The starting design is a 64-residue minibinder that lays its third strand alongside a strand of its target, an Asp23/Gls24 family envelope stress response protein from Corynebacterium. All structures and binding effects described here are inferred by computation, not observed in experiments.

Target sequence: MSTPRPSGLPNLPSYESAQALAEKILGIDGVAELRGGRFGEVALLYPRHKVIGLRLDDAQGHQTLEVNVAAYYGYSLTDLAQSIVAAVTDSGLCDAASIDVVVSDVVKLTQL

Starting binder sequence: GPNYSPEALTFFRLFGIEPTEVNGPHFRLSELSPDTLEVRERTPDGVRVRYIMTKRKLRELGRQ

In silico complex, binder last:
């Protein structure tokens, strides 16, 4: 029987739940890619897997899920962010106040 | 109105927002580093949204 952990640490979702969320986010119109940050630091880490673009962060005792994406040029970024929030809250992994959405790049479709 | 750089104006265009909204209740522009801009959005339901772009990327997008 373990002692209770200090408060403020979020629960790591199952790999399957995190992967399903990542797939749902990638299906949002205007999302080009989930991004791992400059150094690969934006990921959920599991023993033999990782889910890029999702990160649990603990800032000042408040726990958040970061979602980091590149968006396609020409999409409303504010509408895109709202769609990401809806995907996360619908997944049941955290409530809206615990989400940190980062749009870290805008890319163009390279062809017609 | 304030004199925004071309990079900042391109950034605002990506949001579909007018520059006059940036210092209002919903959006805040800041310089994270000499080469990187952030726009932070405040939503009524408490979600934190950050849009982070390098000035180089914004120049490339603005040449369209």

Binder residues R48, R50 and I52 pair with target V101 and V103 through backbone hydrogen bonds. Binder F15, F27, V47, V49 and Y51 cover a helical face of the target formed by L77, T78, A81 and V85, while binder L14 meets target Y73. Further along, binder M53, K57, L61 and Q64 engage the target segment from S104 to K108. Each variant is compared with its parent, the best design up to that point.

I52→L, in the binder's third strand, leaves computed binding about the same. Leucine rests against target V102 and keeps the backbone hydrogen bond to V103, just as isoleucine does, so the position of the side-chain branch seems to matter little. The parent keeps I52.

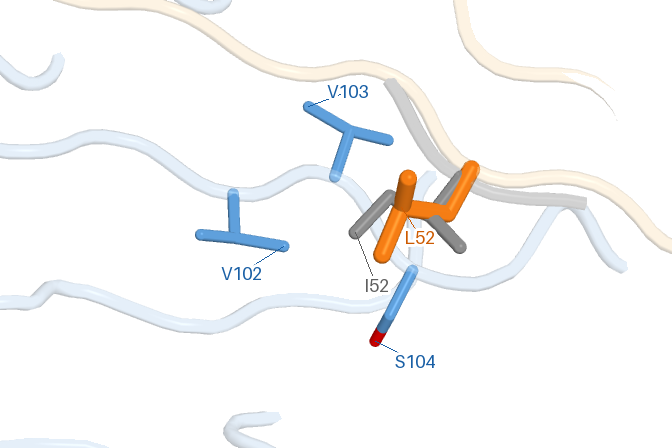
I52→L beside target V102, V103 and S104, with the old side chain in gray, the new one in orange and target residues in blue. The close-ups each come from a single predicted structure, whose polar contacts are dashed; the text goes by what most predictions agree on, which may be fewer bonds.

L14→F, in the first helix, is predicted to impair binding and is set aside. Both side chains contact target Y73, but elsewhere binder V47 loses touch with target A96. The larger, rigid ring may shift how the binder sits.

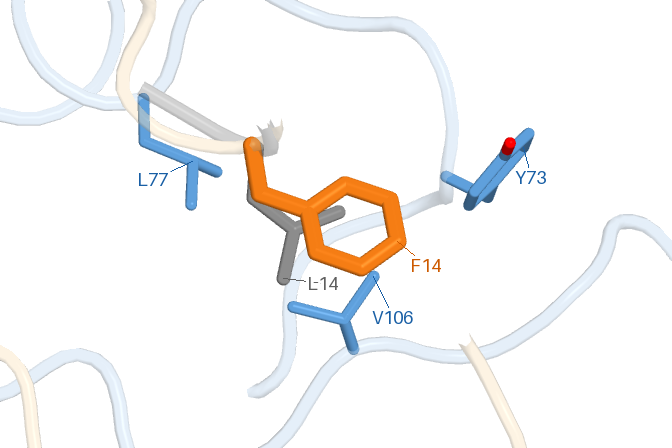
L14→F with target Y73, L77 and V106.

With M53→L, in the third strand, computed binding goes up, and this variant becomes the parent. Leucine retains methionine's contacts with target D105 and V106 but gives up S104, so added contact does not explain the gain. A less flexible hydrophobic side chain may cost less to hold in place.

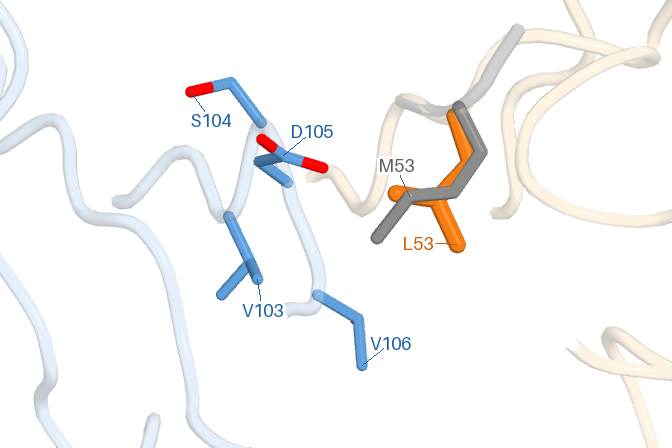
M53→L along target V103, S104, D105 and V106.

The I52→Y variant scores below its parent and is dropped. Tyrosine preserves the contact with target V102 and the backbone bond to V103, and also reaches S104. However, the parent's salt bridge between binder R48 and target D100 disappears, which may outweigh the extra contact.

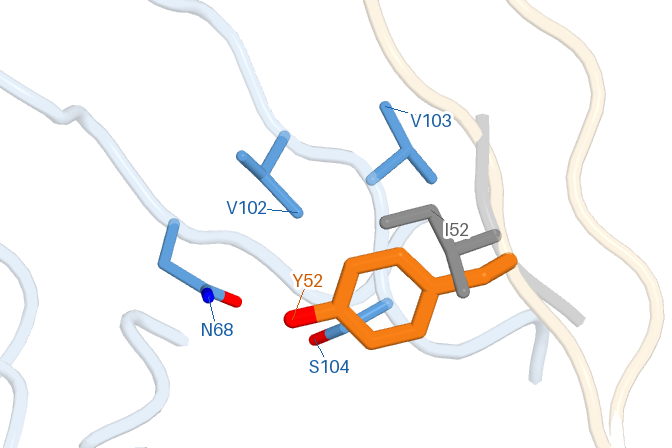
I52→Y with target N68, V102, V103 and S104.

L53→Y is computed to be strongly unfavorable, so leucine stays. In the parent it lies against target D105 and V106, whereas the variant cannot be placed reliably on the target. The ring may be too bulky for this site, although there are no dependable contacts to confirm that.

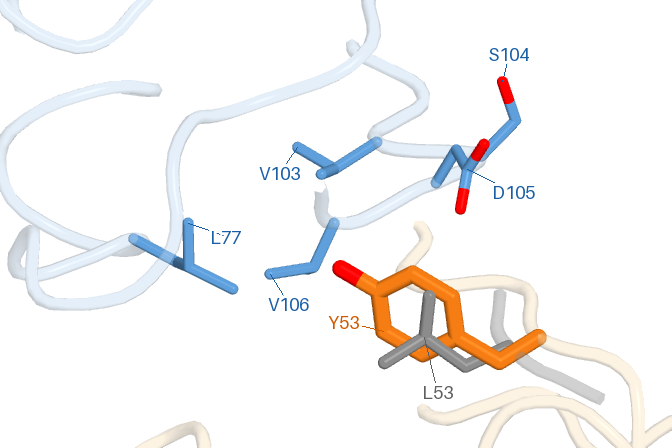
L53→Y near target L77 and the segment from V103 to V106.

L14→W sends computed binding sharply down and is not kept. In the current parent, leucine touches both Y73 and L77 of the target. Tryptophan holds on to Y73 but trades L77 for V106, suggesting that the large indole cannot settle against the target helix as leucine does.

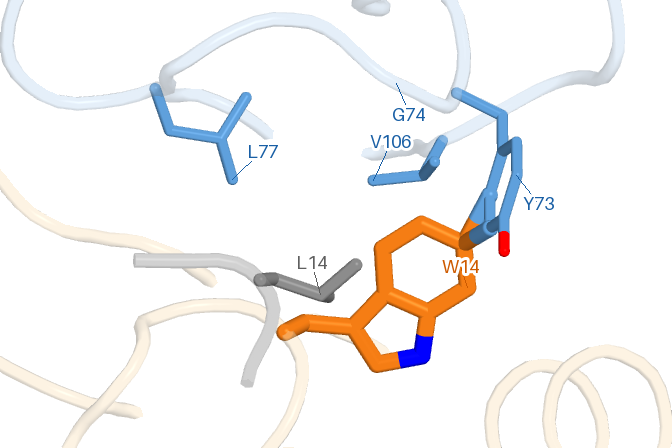
L14→W among target Y73, G74, L77 and V106.

L53→V is predicted to impair binding, and the parent stands. The shorter valine loses target D105 and only grazes V106. Binder K57 also loses its salt bridge to D105 and its hydrogen bond to the V106 backbone, so leucine's reach probably helps to position this neighboring polar contact.

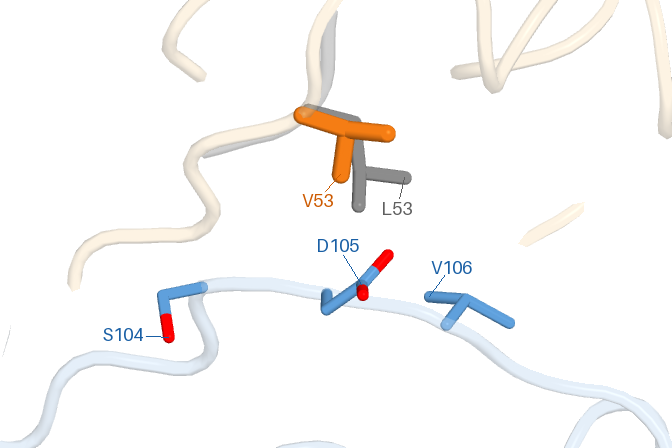
L53→V opposite target S104, D105 and V106.

K57→Y, in the second helix, scores far below the parent and is discarded. Lysine pairs with the negative charge of target D105 and donates a hydrogen bond to the V106 backbone. With tyrosine, no trustworthy bound arrangement emerges, plausibly because a neutral ring cannot stand in for a flexible, charged amine.

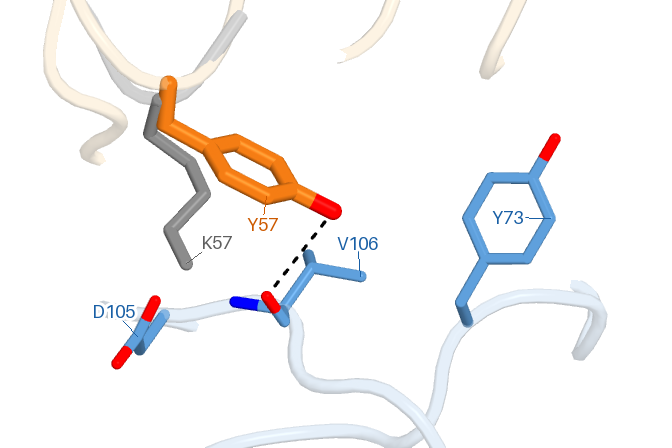
K57→Y with target Y73, D105 and V106.

I52→Q makes no appreciable difference to predicted binding, and isoleucine is retained. Glutamine still lies against target V102, and its backbone still bonds to V103. The position evidently accepts a polar side chain, consistent with a role that rests mainly on strand pairing.

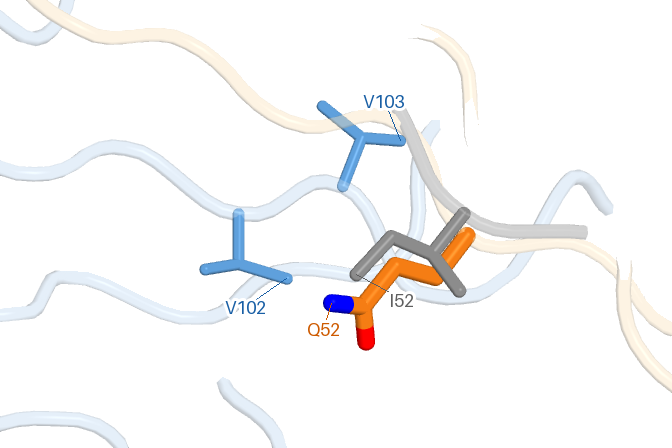
I52→Q beside target V102 and V103.

The I52→V variant scores level with the parent and does not replace it. Valine, one carbon smaller, gives up the contact with target V102 while maintaining the backbone bond to V103. That side-chain contact therefore appears to contribute little.

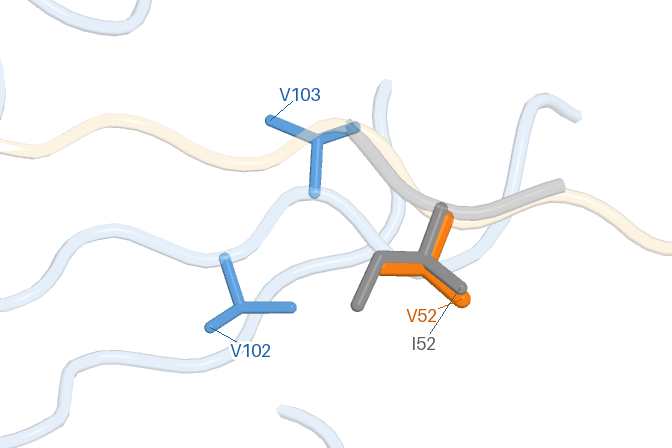
I52→V beside target V102 and V103.

P25→E, in a binder loop, is computed to be neutral and is not carried forward. Neither proline nor glutamate makes a lasting contact with the target, which probably explains why the added charge and backbone freedom have so little effect.

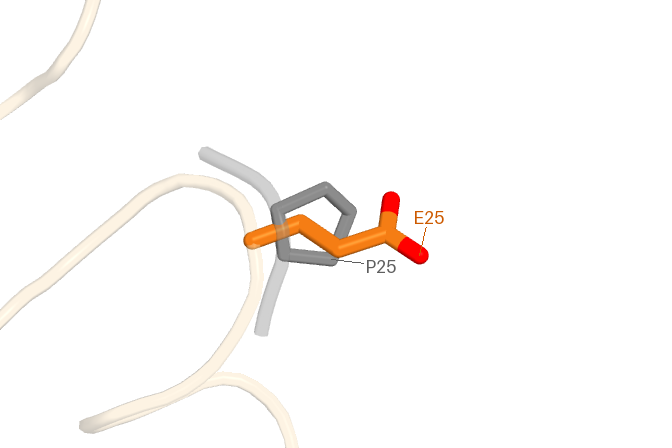
P25→E, with no target residue close enough to be drawn.

With Y51→P, in the third strand, computed binding drops steeply, so tyrosine remains. Its ring lies against target L77 and V103, whereas proline merely brushes V103, and binder F27 loses its contact with target T78. Besides removing a broad packing surface, proline lacks a backbone amide hydrogen and may distort the strand.

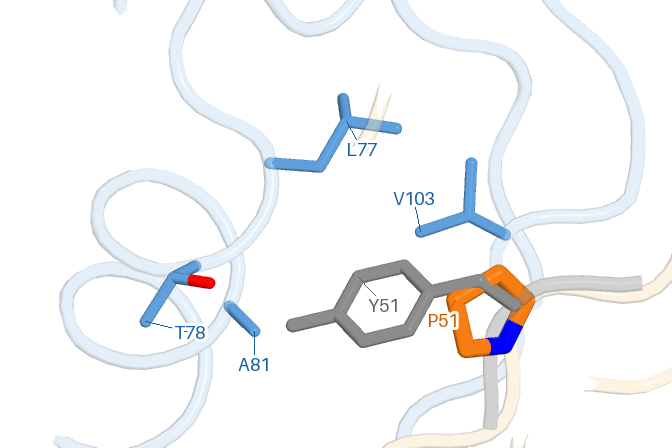
Y51→P facing target L77, T78, A81 and V103.

L14→F, now made in the parent carrying L53, is again predicted to impair binding and is left out. Phenylalanine keeps target Y73 but exchanges L77 for V106, as tryptophan does, and binder F27 parts from target T78. Together, these variants suggest that the site suits leucine better than an aromatic ring.

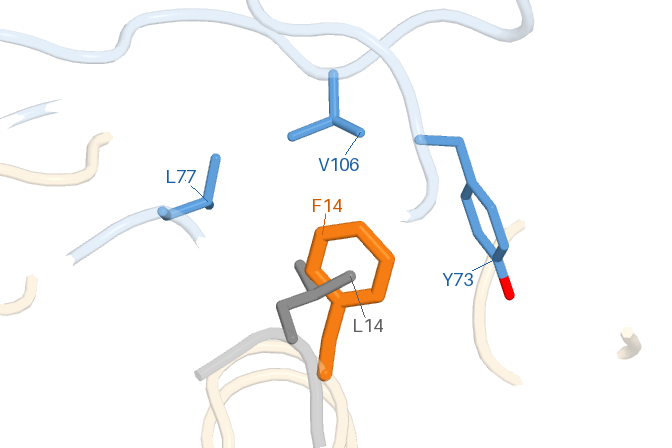
L14→F in the L53 background, with target Y73, L77 and V106.

V47→A, in the third strand, is predicted to improve binding and is carried forward. Alanine still touches target V85 and A96 but no longer reaches I99. The contacts alone do not account for the gain; one possibility is that a smaller side chain relieves crowding at this end of the paired strands.

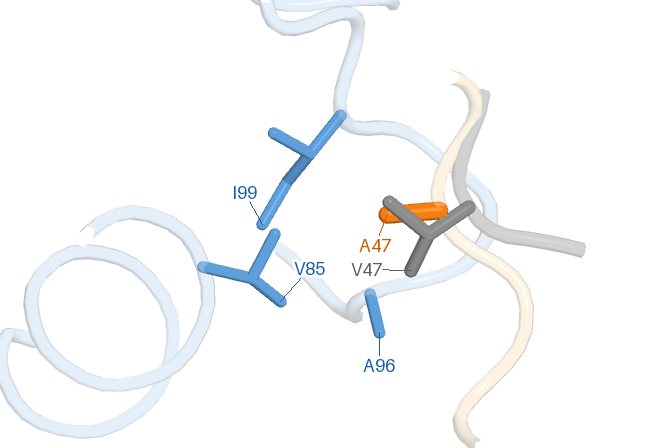
V47→A near target V85, A96 and I99.

F15→L, in the first helix, scores above the parent and takes its place. Phenylalanine contacts only target L77, while leucine also meets T78 and hydrogen-bonds to it through its own backbone. Binder L14 gains a backbone bond with target L77, and binder Y51 gains contacts with target T78 and A81, although binder Q64 loses its hydrogen bond to target K108. Removing the ring seems to let the binder sit closer to the target helix.

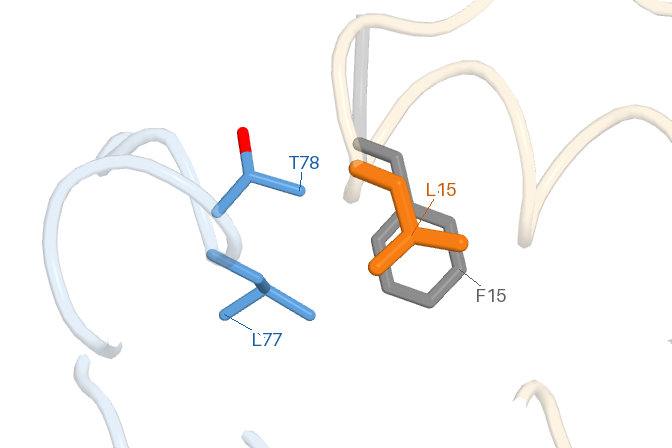
F15→L against target L77 and T78.

After L15→I, computed binding is essentially unchanged, and leucine is kept. Side-chain packing against target L77 and T78 gives way to hydrogen bonds from the isoleucine backbone to S76 and to the backbones of L77 and T78. Binder E41 also bonds to target T78, but binder F27 and Y51 lose contact with that residue, and Y51 leaves target A81. The polar gains may roughly offset the lost packing.

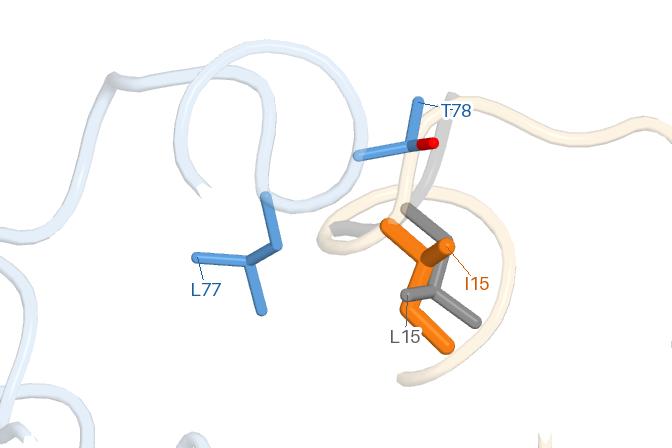
L15→I against target L77 and T78.

I52→T is predicted to neither improve nor impair binding, so the parent is unchanged. In this parent, isoleucine's only interface contact is its backbone bond to target V103. Threonine, also branched and well suited to strands, makes the same bond.

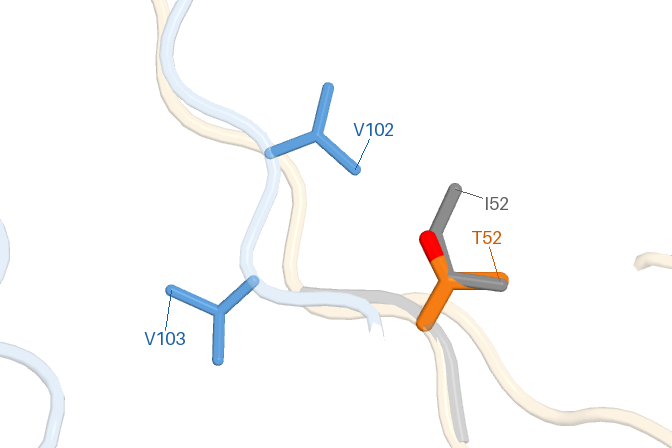
I52→T beside target V102 and V103.

D45→I, in the loop before the third strand, scores about even with the parent and is not adopted. Isoleucine adds target V85 to the existing A96 contact, binder A47 reaches target I99, and binder R50 forms a salt bridge with target D100. Meanwhile, binder L14 loses its packing and backbone bond with target L77, and binder L15 loses its bond to target T78. Gains at one end of the interface appear to cancel losses at the other.

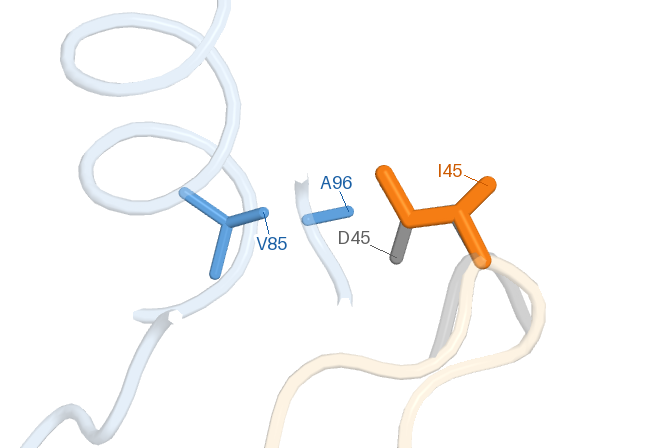
D45→I near target V85 and A96.

The best design of the series is F15→L/V47→A/M53→L. Its computed binding is far better than that of the starting design, and its interface is predicted with confidence.

Final binder sequence: GPNYSPEALTFFRLLGIEPTEVNGPHFRLSELSPDTLEVRERTPDGARVRYILTKRKLRELGRQ

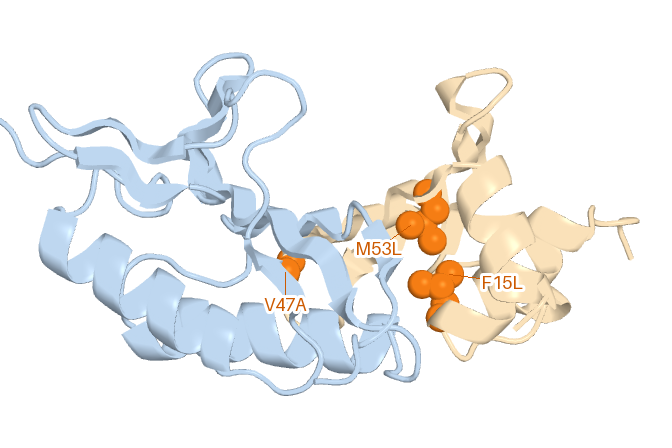
The final complex, with the target in pale blue, the binder in pale orange and the side chains changed by F15→L/V47→A/M53→L as orange spheres.

For this target, the predictions favor a binder strand whose backbone, at R48, R50 and I52, pairs with target I99, V101 and V103. Beside it, hydrophobic side chains cover the target helix: leucine at binder position 14, leucine or isoleucine at 15, a small alanine at 47 and tyrosine at 51, supported by F27 and V49. At target D105 and V106, the preferred combination is a binder leucine at 53 and a positively charged lysine at 57.

Binder position 52 tolerates aliphatic or polar side chains of modest size, and the loop edits tried at 25 and 45 make little net difference. The predictions argue against the aromatic residues tried at binder positions 14, 15, 52, 53 and 57, against shortening 53 to valine, and against proline at 51 in the pairing strand.